Side-chain changes in a nanobody designed against FliS

The target was the flagellar secretion chaperone FliS from a Spirochaetaceae bacterium.

Target sequence: MGLRANPVDAYKQTRVRTASQGRVIVMLYDEAIRQLDVAVHAIGEGTRGYDKVNSAVSKAQQIITELMVSLDFDKGGAFAQSMLNLYMFFNRQLTEANLNKQAEPLQKVHGFLTDLRDAWDEAEKTTSYDNSAGSNGVNIAG

Starting nanobody, numbered sequentially along the chain: DVQLQASGGGSVQAGGSLRLSCVASQNIAGITSLGWYRQVPGSQRERVALIIVDLILYAGSVEGRFTISRDNAKNSIYLQMNNLKPEDSAVYYCRARDIKEYWGQGTQVTVSS

Structure prediction before any mutation:
Amino acid sequence: MGLRANPVDAYKQTRVRTASQGRVIVMLYDEAIRQLDVAVHAIGEGTRGYDKVNSAVSKAQQIITELMVSLDFDKGGAFAQSMLNLYMFFNRQLTEANLNKQAEPLQKVHGFLTDLRDAWDEAEKTTSYDNSAGSNGVNIAG
Amino acid sequence: DVQLQASGGGSVQAGGSLRLSCVASQNIAGITSLGWYRQVPGSQRERVALIIVDLILYAGSVEGRFTISRDNAKNSIYLQMNNLKPEDSAVYYCRARDIKEYWGQGTQVTVSS
């Protein structure tokens, strides 16, 4: 499902994007994960499902690309670079899986996105629930 | 299926250190999502540290004090825990994810004030 350009839709989407950044990230992860579920199921349908695989993988890759372009390298530094490298890896894996119609690489990226999604969700809940108590966010070392 | 055996827990005074180990029954080089979680009775299991491919994530409460690492030759992942606090007391579980999710049996960490 693609977003159609529309002044009203773009405005409502902008308002959602000005909410908590962590909440927006979790929503994007959830949709990418859902699209990978659709793709894996469609692979199980054999050649009948190939159009669905192509569409679902493309949508997941578009969401991952949106996550790439929303990275803040000035504030994020090495963390943002690590995330960029990881998102590029995901998109390469998804391209290969779609070309070969293989479920395994889709399932692996699904797992990675789920782990990241949970980490972002925990950070968002902590910030939203207990803003005055300090930080319990996800941090990168490496 | 991968079987995980966690060890290295124990009792320690606040400010002390412990090193947890988790040995896998199979080669972990192809398992690219590895981590440590902890659980206090009556609470949900919480993420402590996670390796996703080359990305390492820590819970904010342990950042700077804990270090996760892997040794593929020994089929092991480790959690070095420094400057331990009473709130770090929990059962610590190692986890590996490939297509399926695998958990260790847990190892108890108790930090006294």

All structures and binding outcomes described here were computed by a model, and none was measured.

(1) T32L+I99V ranked better than the starting nanobody. In CDR1, T32 had rested against target F112, and the longer, nonpolar leucine also reached F89, plausibly covering more of this aromatic surface. In CDR3, the smaller V99 kept target Q107 but released E104, which binder D98 now approached despite their like charges. This candidate became the parent, the design on which further changes were made.

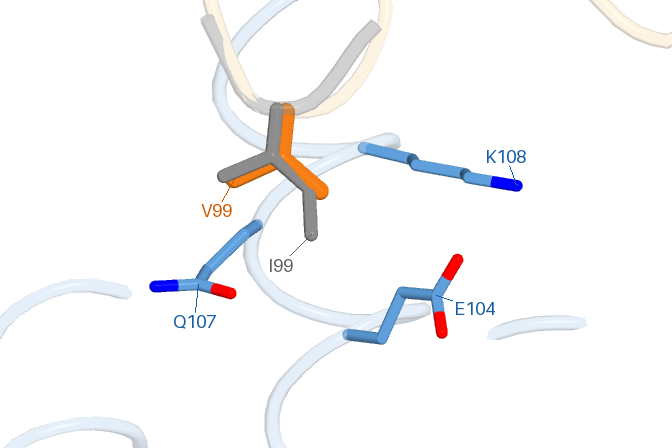
I99V with target E104, Q107 and K108, showing the old side chain in gray, the new in orange and target residues in blue. In every panel, a dashed line is a polar contact in that particular model; some don't hold up in repeat predictions, and the text doesn't count them.

(2) L57R+Y58W was strongly disfavored by the calculation and was discarded. Both CDR2 residues had only grazed the target, L57 near F79 and L116, and Y58 along G137 to N139. The candidate could not be placed reliably, so any explanation is tentative, but arginine may have suited the nonpolar surroundings poorly.

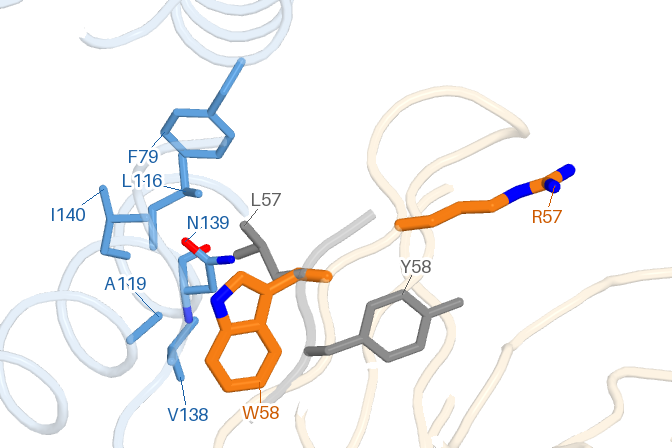
L57R+Y58W laid onto the parent's pose, with target F79, L116, A119 and V138 to I140.

(3) With L32G+R95F, predicted affinity rose, and the candidate became the parent. Glycine gave up target F89 and scarcely met F112, while phenylalanine in CDR3 lost the salt bridge to target D115. Binder I52 gained D115 but left L86. These contacts, mostly losses, did not explain the improvement.

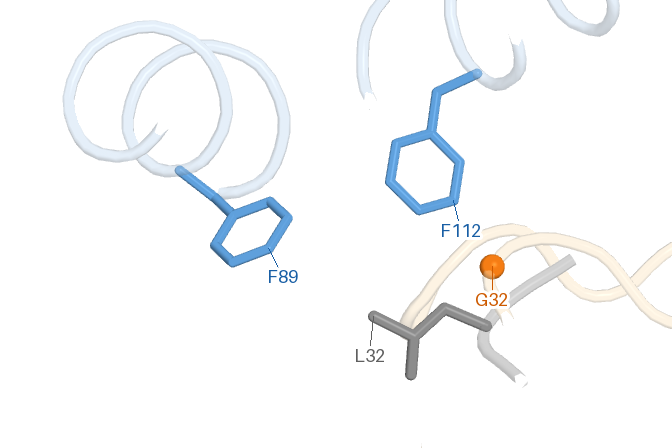
L32G with target F89 and F112.

(4) G32R+L50I+I52V+V99I ranked far worse, leaving the parent in place. R32 leaned on target F112, and positions 50 and 99 kept their partners, D115 and Q107. The shorter V52 in CDR2 held F112 and L116 but lost D115. A charge beside the aromatic ring or looser packing may have been costly.

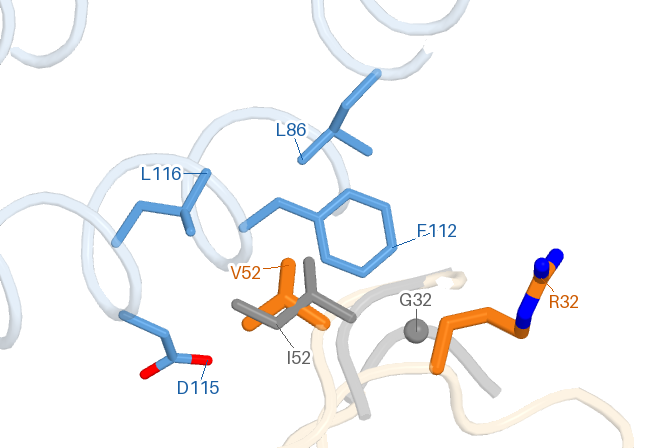
G32R+I52V with target L86, F112, D115 and L116.

(5) S33N+F95I was predicted to diminish binding sharply and was dropped. Binder S33 had hydrogen-bonded to target D115, which F95 only brushed. The new complex was too uncertain to show what replaced these contacts or which change mattered.

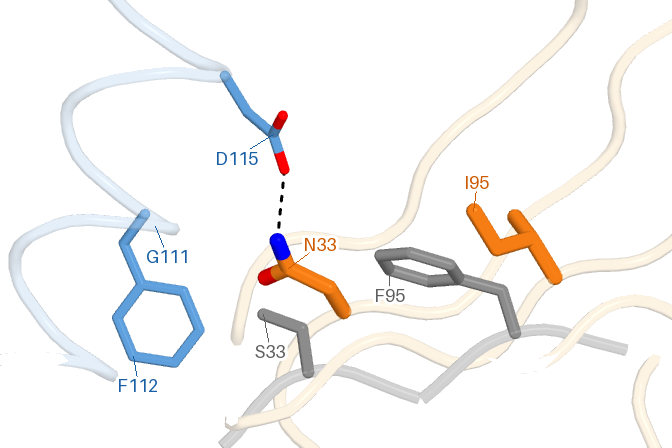
S33N+F95I with target G111, F112 and D115.

(6) G30E+V99N was far inferior by the score, and the parent stayed. Position 30 in CDR1, previously without a steady partner, came only faintly within reach of target K108. Asparagine largely lost valine's hold on target Q107, and binder L55 left F79. Weaker packing at both sites probably outweighed any attraction to the lysine.

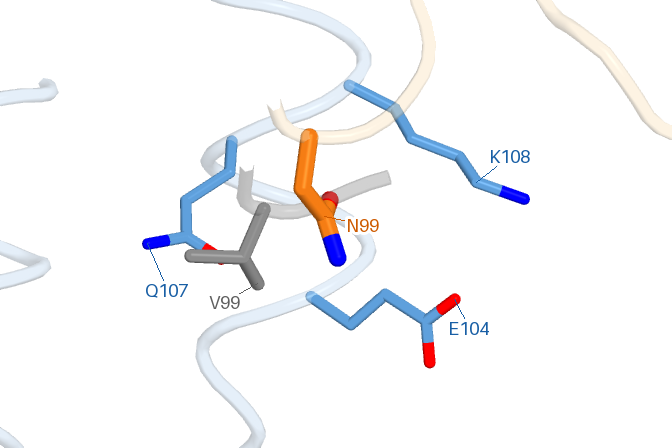
V99N with target E104, Q107 and K108.

(7) The calculation favored L50I+F95R, which became the parent. Isoleucine lay against target D115 as leucine had, while the restored R95 again formed a salt bridge with that aspartate. Charge pairing was a plausible benefit, although the nanobody also shifted on the target and neither change was tested alone.

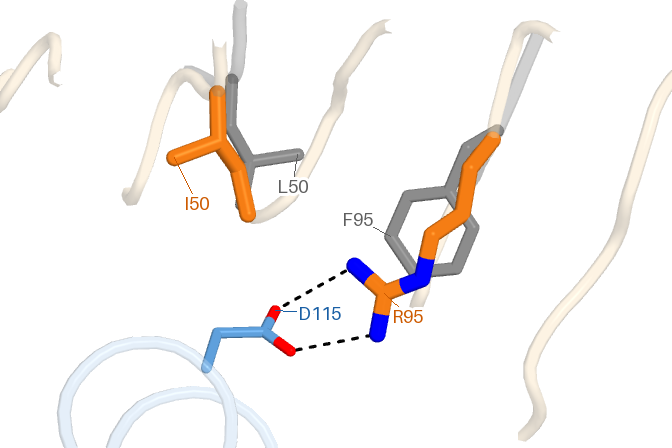
L50I+F95R with target D115.

(8) Predicted affinity fell steeply with G30R+V53L+I56H+R97Y, and the candidate was rejected. In CDR2, L53 kept target L86 and F89 but lost valine's contact with F112. In CDR3, Y97 traded the salt bridge to target D115 for a hydrogen bond to the Q107 backbone. R30 and H56 made only glancing contacts. The lost aromatic contact and charge pair were likely contributors.

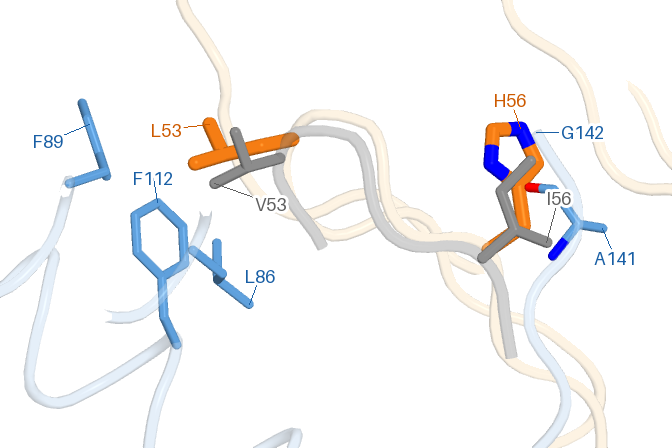
V53L+I56H with target L86, F89, F112, A141 and G142.

(9) G32L+S33N+I50L+E101I was superior by the score and became the parent. L32 again spanned target F89 and F112. N33 preserved serine's contact with F112 and hydrogen bond to D115, so asparagine could be accommodated here despite candidate 5. L50 stayed against D115, and position 101 still had no steady partner. In a shifted pose, binder I52 exchanged D115 for L86, and V99 gained K108. Fuller hydrophobic coverage may have helped, but no single change could be credited.

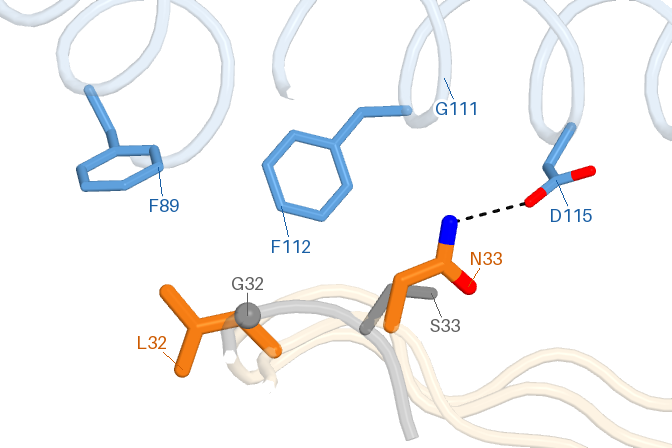
G32L+S33N with target F89, G111, F112 and D115.

(10) L57F+D98S ranked much worse and was not kept. Phenylalanine pressed against target F79, L116 and A119, which leucine had only skimmed, but the nanobody moved and its V53 lost L86, F89 and F112. S98 removed both the like-charge approach to target E104 and the salt bridge to K108. The larger ring seemed to gain local contact at the expense of packing elsewhere.

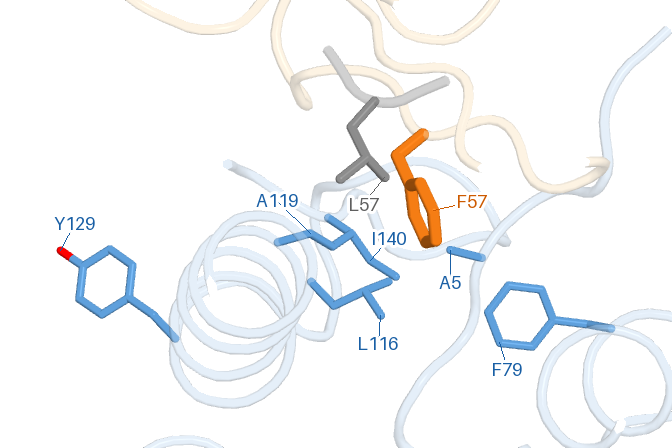
L57F with target residues including F79, L116 and A119.

(11) L57T+R97Q+D98S+V99T was heavily disfavored, so the parent remained. The neutral Q97 and S98 gave up salt bridges to target D115 and K108, though Q97 lay against G111 and F112. T99 kept E104 but lost Q107 and K108, and T57 just reached A119. These polar replacements apparently could not make up for the lost charge pairs and packing.

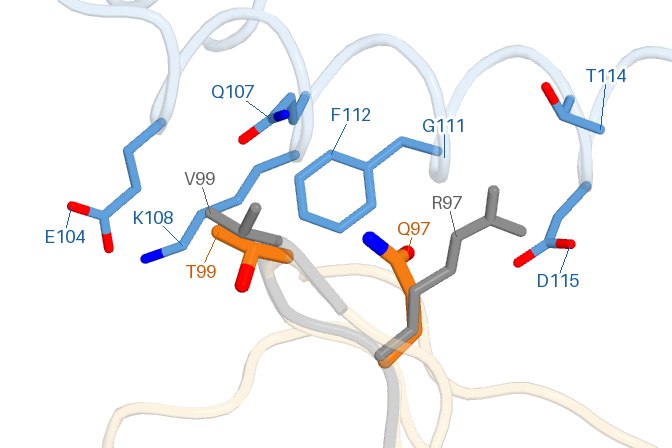
R97Q+V99T with target residues including E104, Q107, K108 and D115.

(12) For L50H+L57F, predicted affinity fell markedly, and the parent was retained. Histidine kept leucine's contact with target D115, and F57 again settled against F79, L116 and A119. As in candidate 10, the nanobody shifted and its V53 lost target F89. The recurrence with D98 intact suggested that F57 disturbed the fit, though H50 may have contributed.

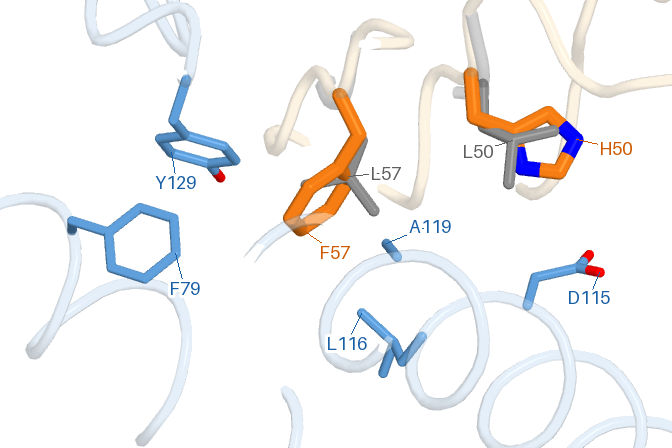
L50H+L57F with target residues including F79, D115, L116 and A119.

(13) L32S+R97L was predicted to diminish binding greatly and was set aside. Serine kept target F112 but lost F89. L97 lay against G111 and F112 without arginine's salt bridge to D115, and binder V53 left F112. Since glycine at 32 had been tolerated in candidate 3, the lost charge pair was perhaps the likelier cause.

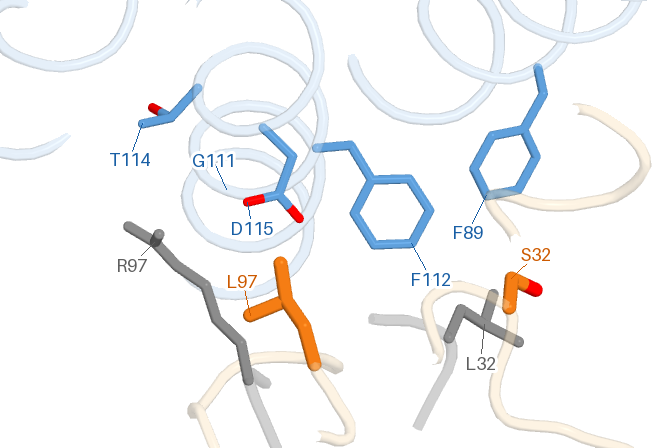
L32S+R97L with target residues including F89, F112 and D115.

(14) L32F+L50S ranked far below the parent and was abandoned. Despite its size, F32 met target F112 without retaining F89, while the small S50 lost steady contact with D115. The pose moved, and binder V99 left Q107. A poorly fitting ring, a gap at position 50, or both could have been responsible.

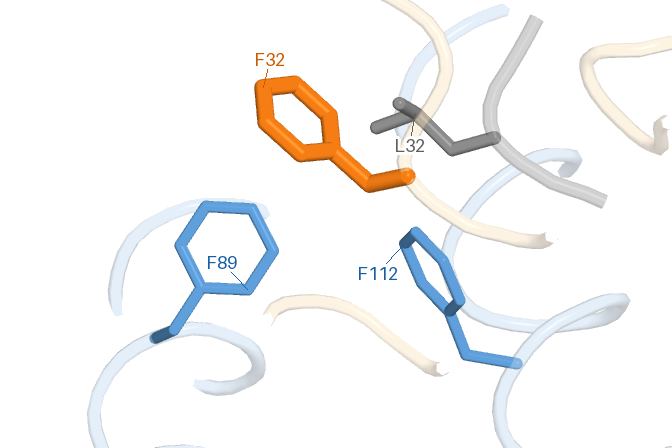
L32F with target F89 and F112.

(15) I56H+A59T left predicted affinity essentially unchanged, and the parent stood. Neither original CDR2 residue had a steady target partner, nor did H56. T59 added a hydrogen bond to target E122 without evident benefit, perhaps because water could satisfy these groups equally well.

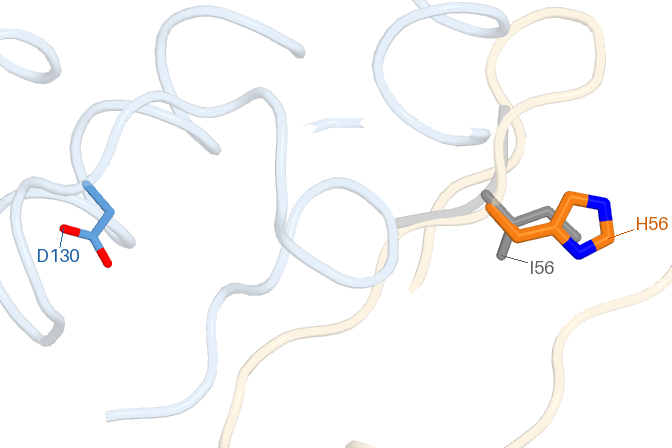
I56H with target D130.

(16) The calculation strongly disfavored L50G+D54G+L55W+Y58E, and it was discarded. Binder L50 had lain against target D115 and L55 against F79, M83 and L86, whereas D54 and Y58 had no steady partners. No dependable complex emerged. Tryptophan may have been too bulky for leucine's site, and the glycines may have loosened CDR2.

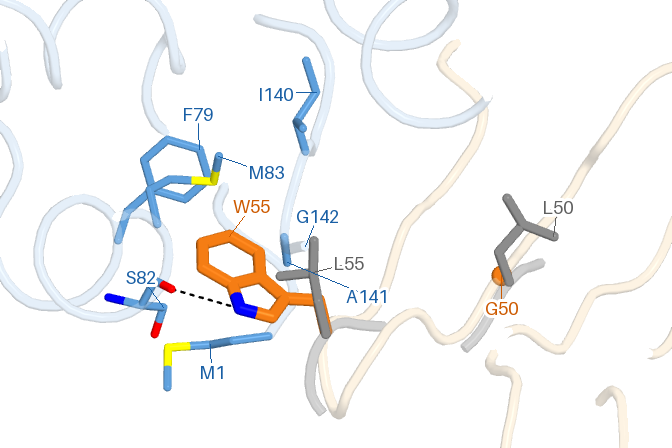
L50G+L55W with target residues including F79, S82 and M83.

Candidate 9 was the best overall. It ranked far better than the starting nanobody, had a confidently predicted interface, and carried the net changes T32L+S33N+I99V+E101I.

Final sequence: DVQLQASGGGSVQAGGSLRLSCVASQNIAGILNLGWYRQVPGSQRERVALIIVDLILYAGSVEGRFTISRDNAKNSIYLQMNNLKPEDSAVYYCRARDVKIYWGQGTQVTVSS

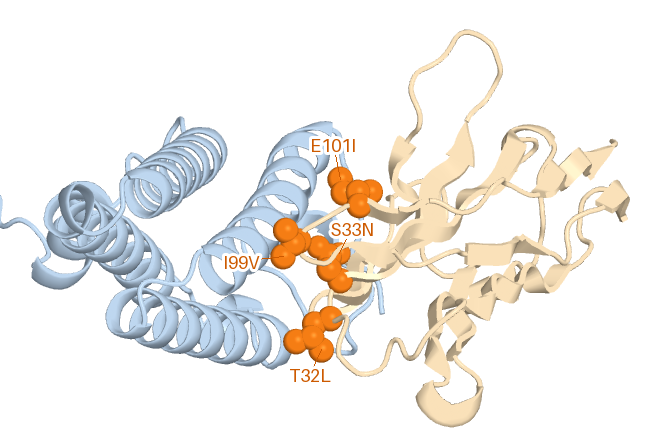
The final complex, with the target pale blue, the nanobody pale orange and side chains differing from the start as orange spheres.

Taken together, the predictions favored modest aliphatic side chains against the target's hydrophobic helical surface of F79, M83, L86, F89, F112 and L116. Binder L32, I52, V53 and L55 covered this surface, although position 32 also tolerated glycine. Around target D115, the preferred arrangement was leucine or isoleucine at binder position 50, a hydrogen-bonding serine or asparagine at 33, and arginines at 95 and 97, with R95 the more dispensable. Binder R47, in the framework, paired with target E122, and D98 with K108, while V99 rested against E104, Q107 and K108.

The predictions argued against replacing binder R97, D98 or L57, placing polar residues at 50 or 99, and introducing large aromatic rings at 32 or 55. Because these changes always came with others, they remain cautions rather than isolated effects. Added contacts were generally not favored when they came at the cost of the existing hydrophobic fit or salt bridges.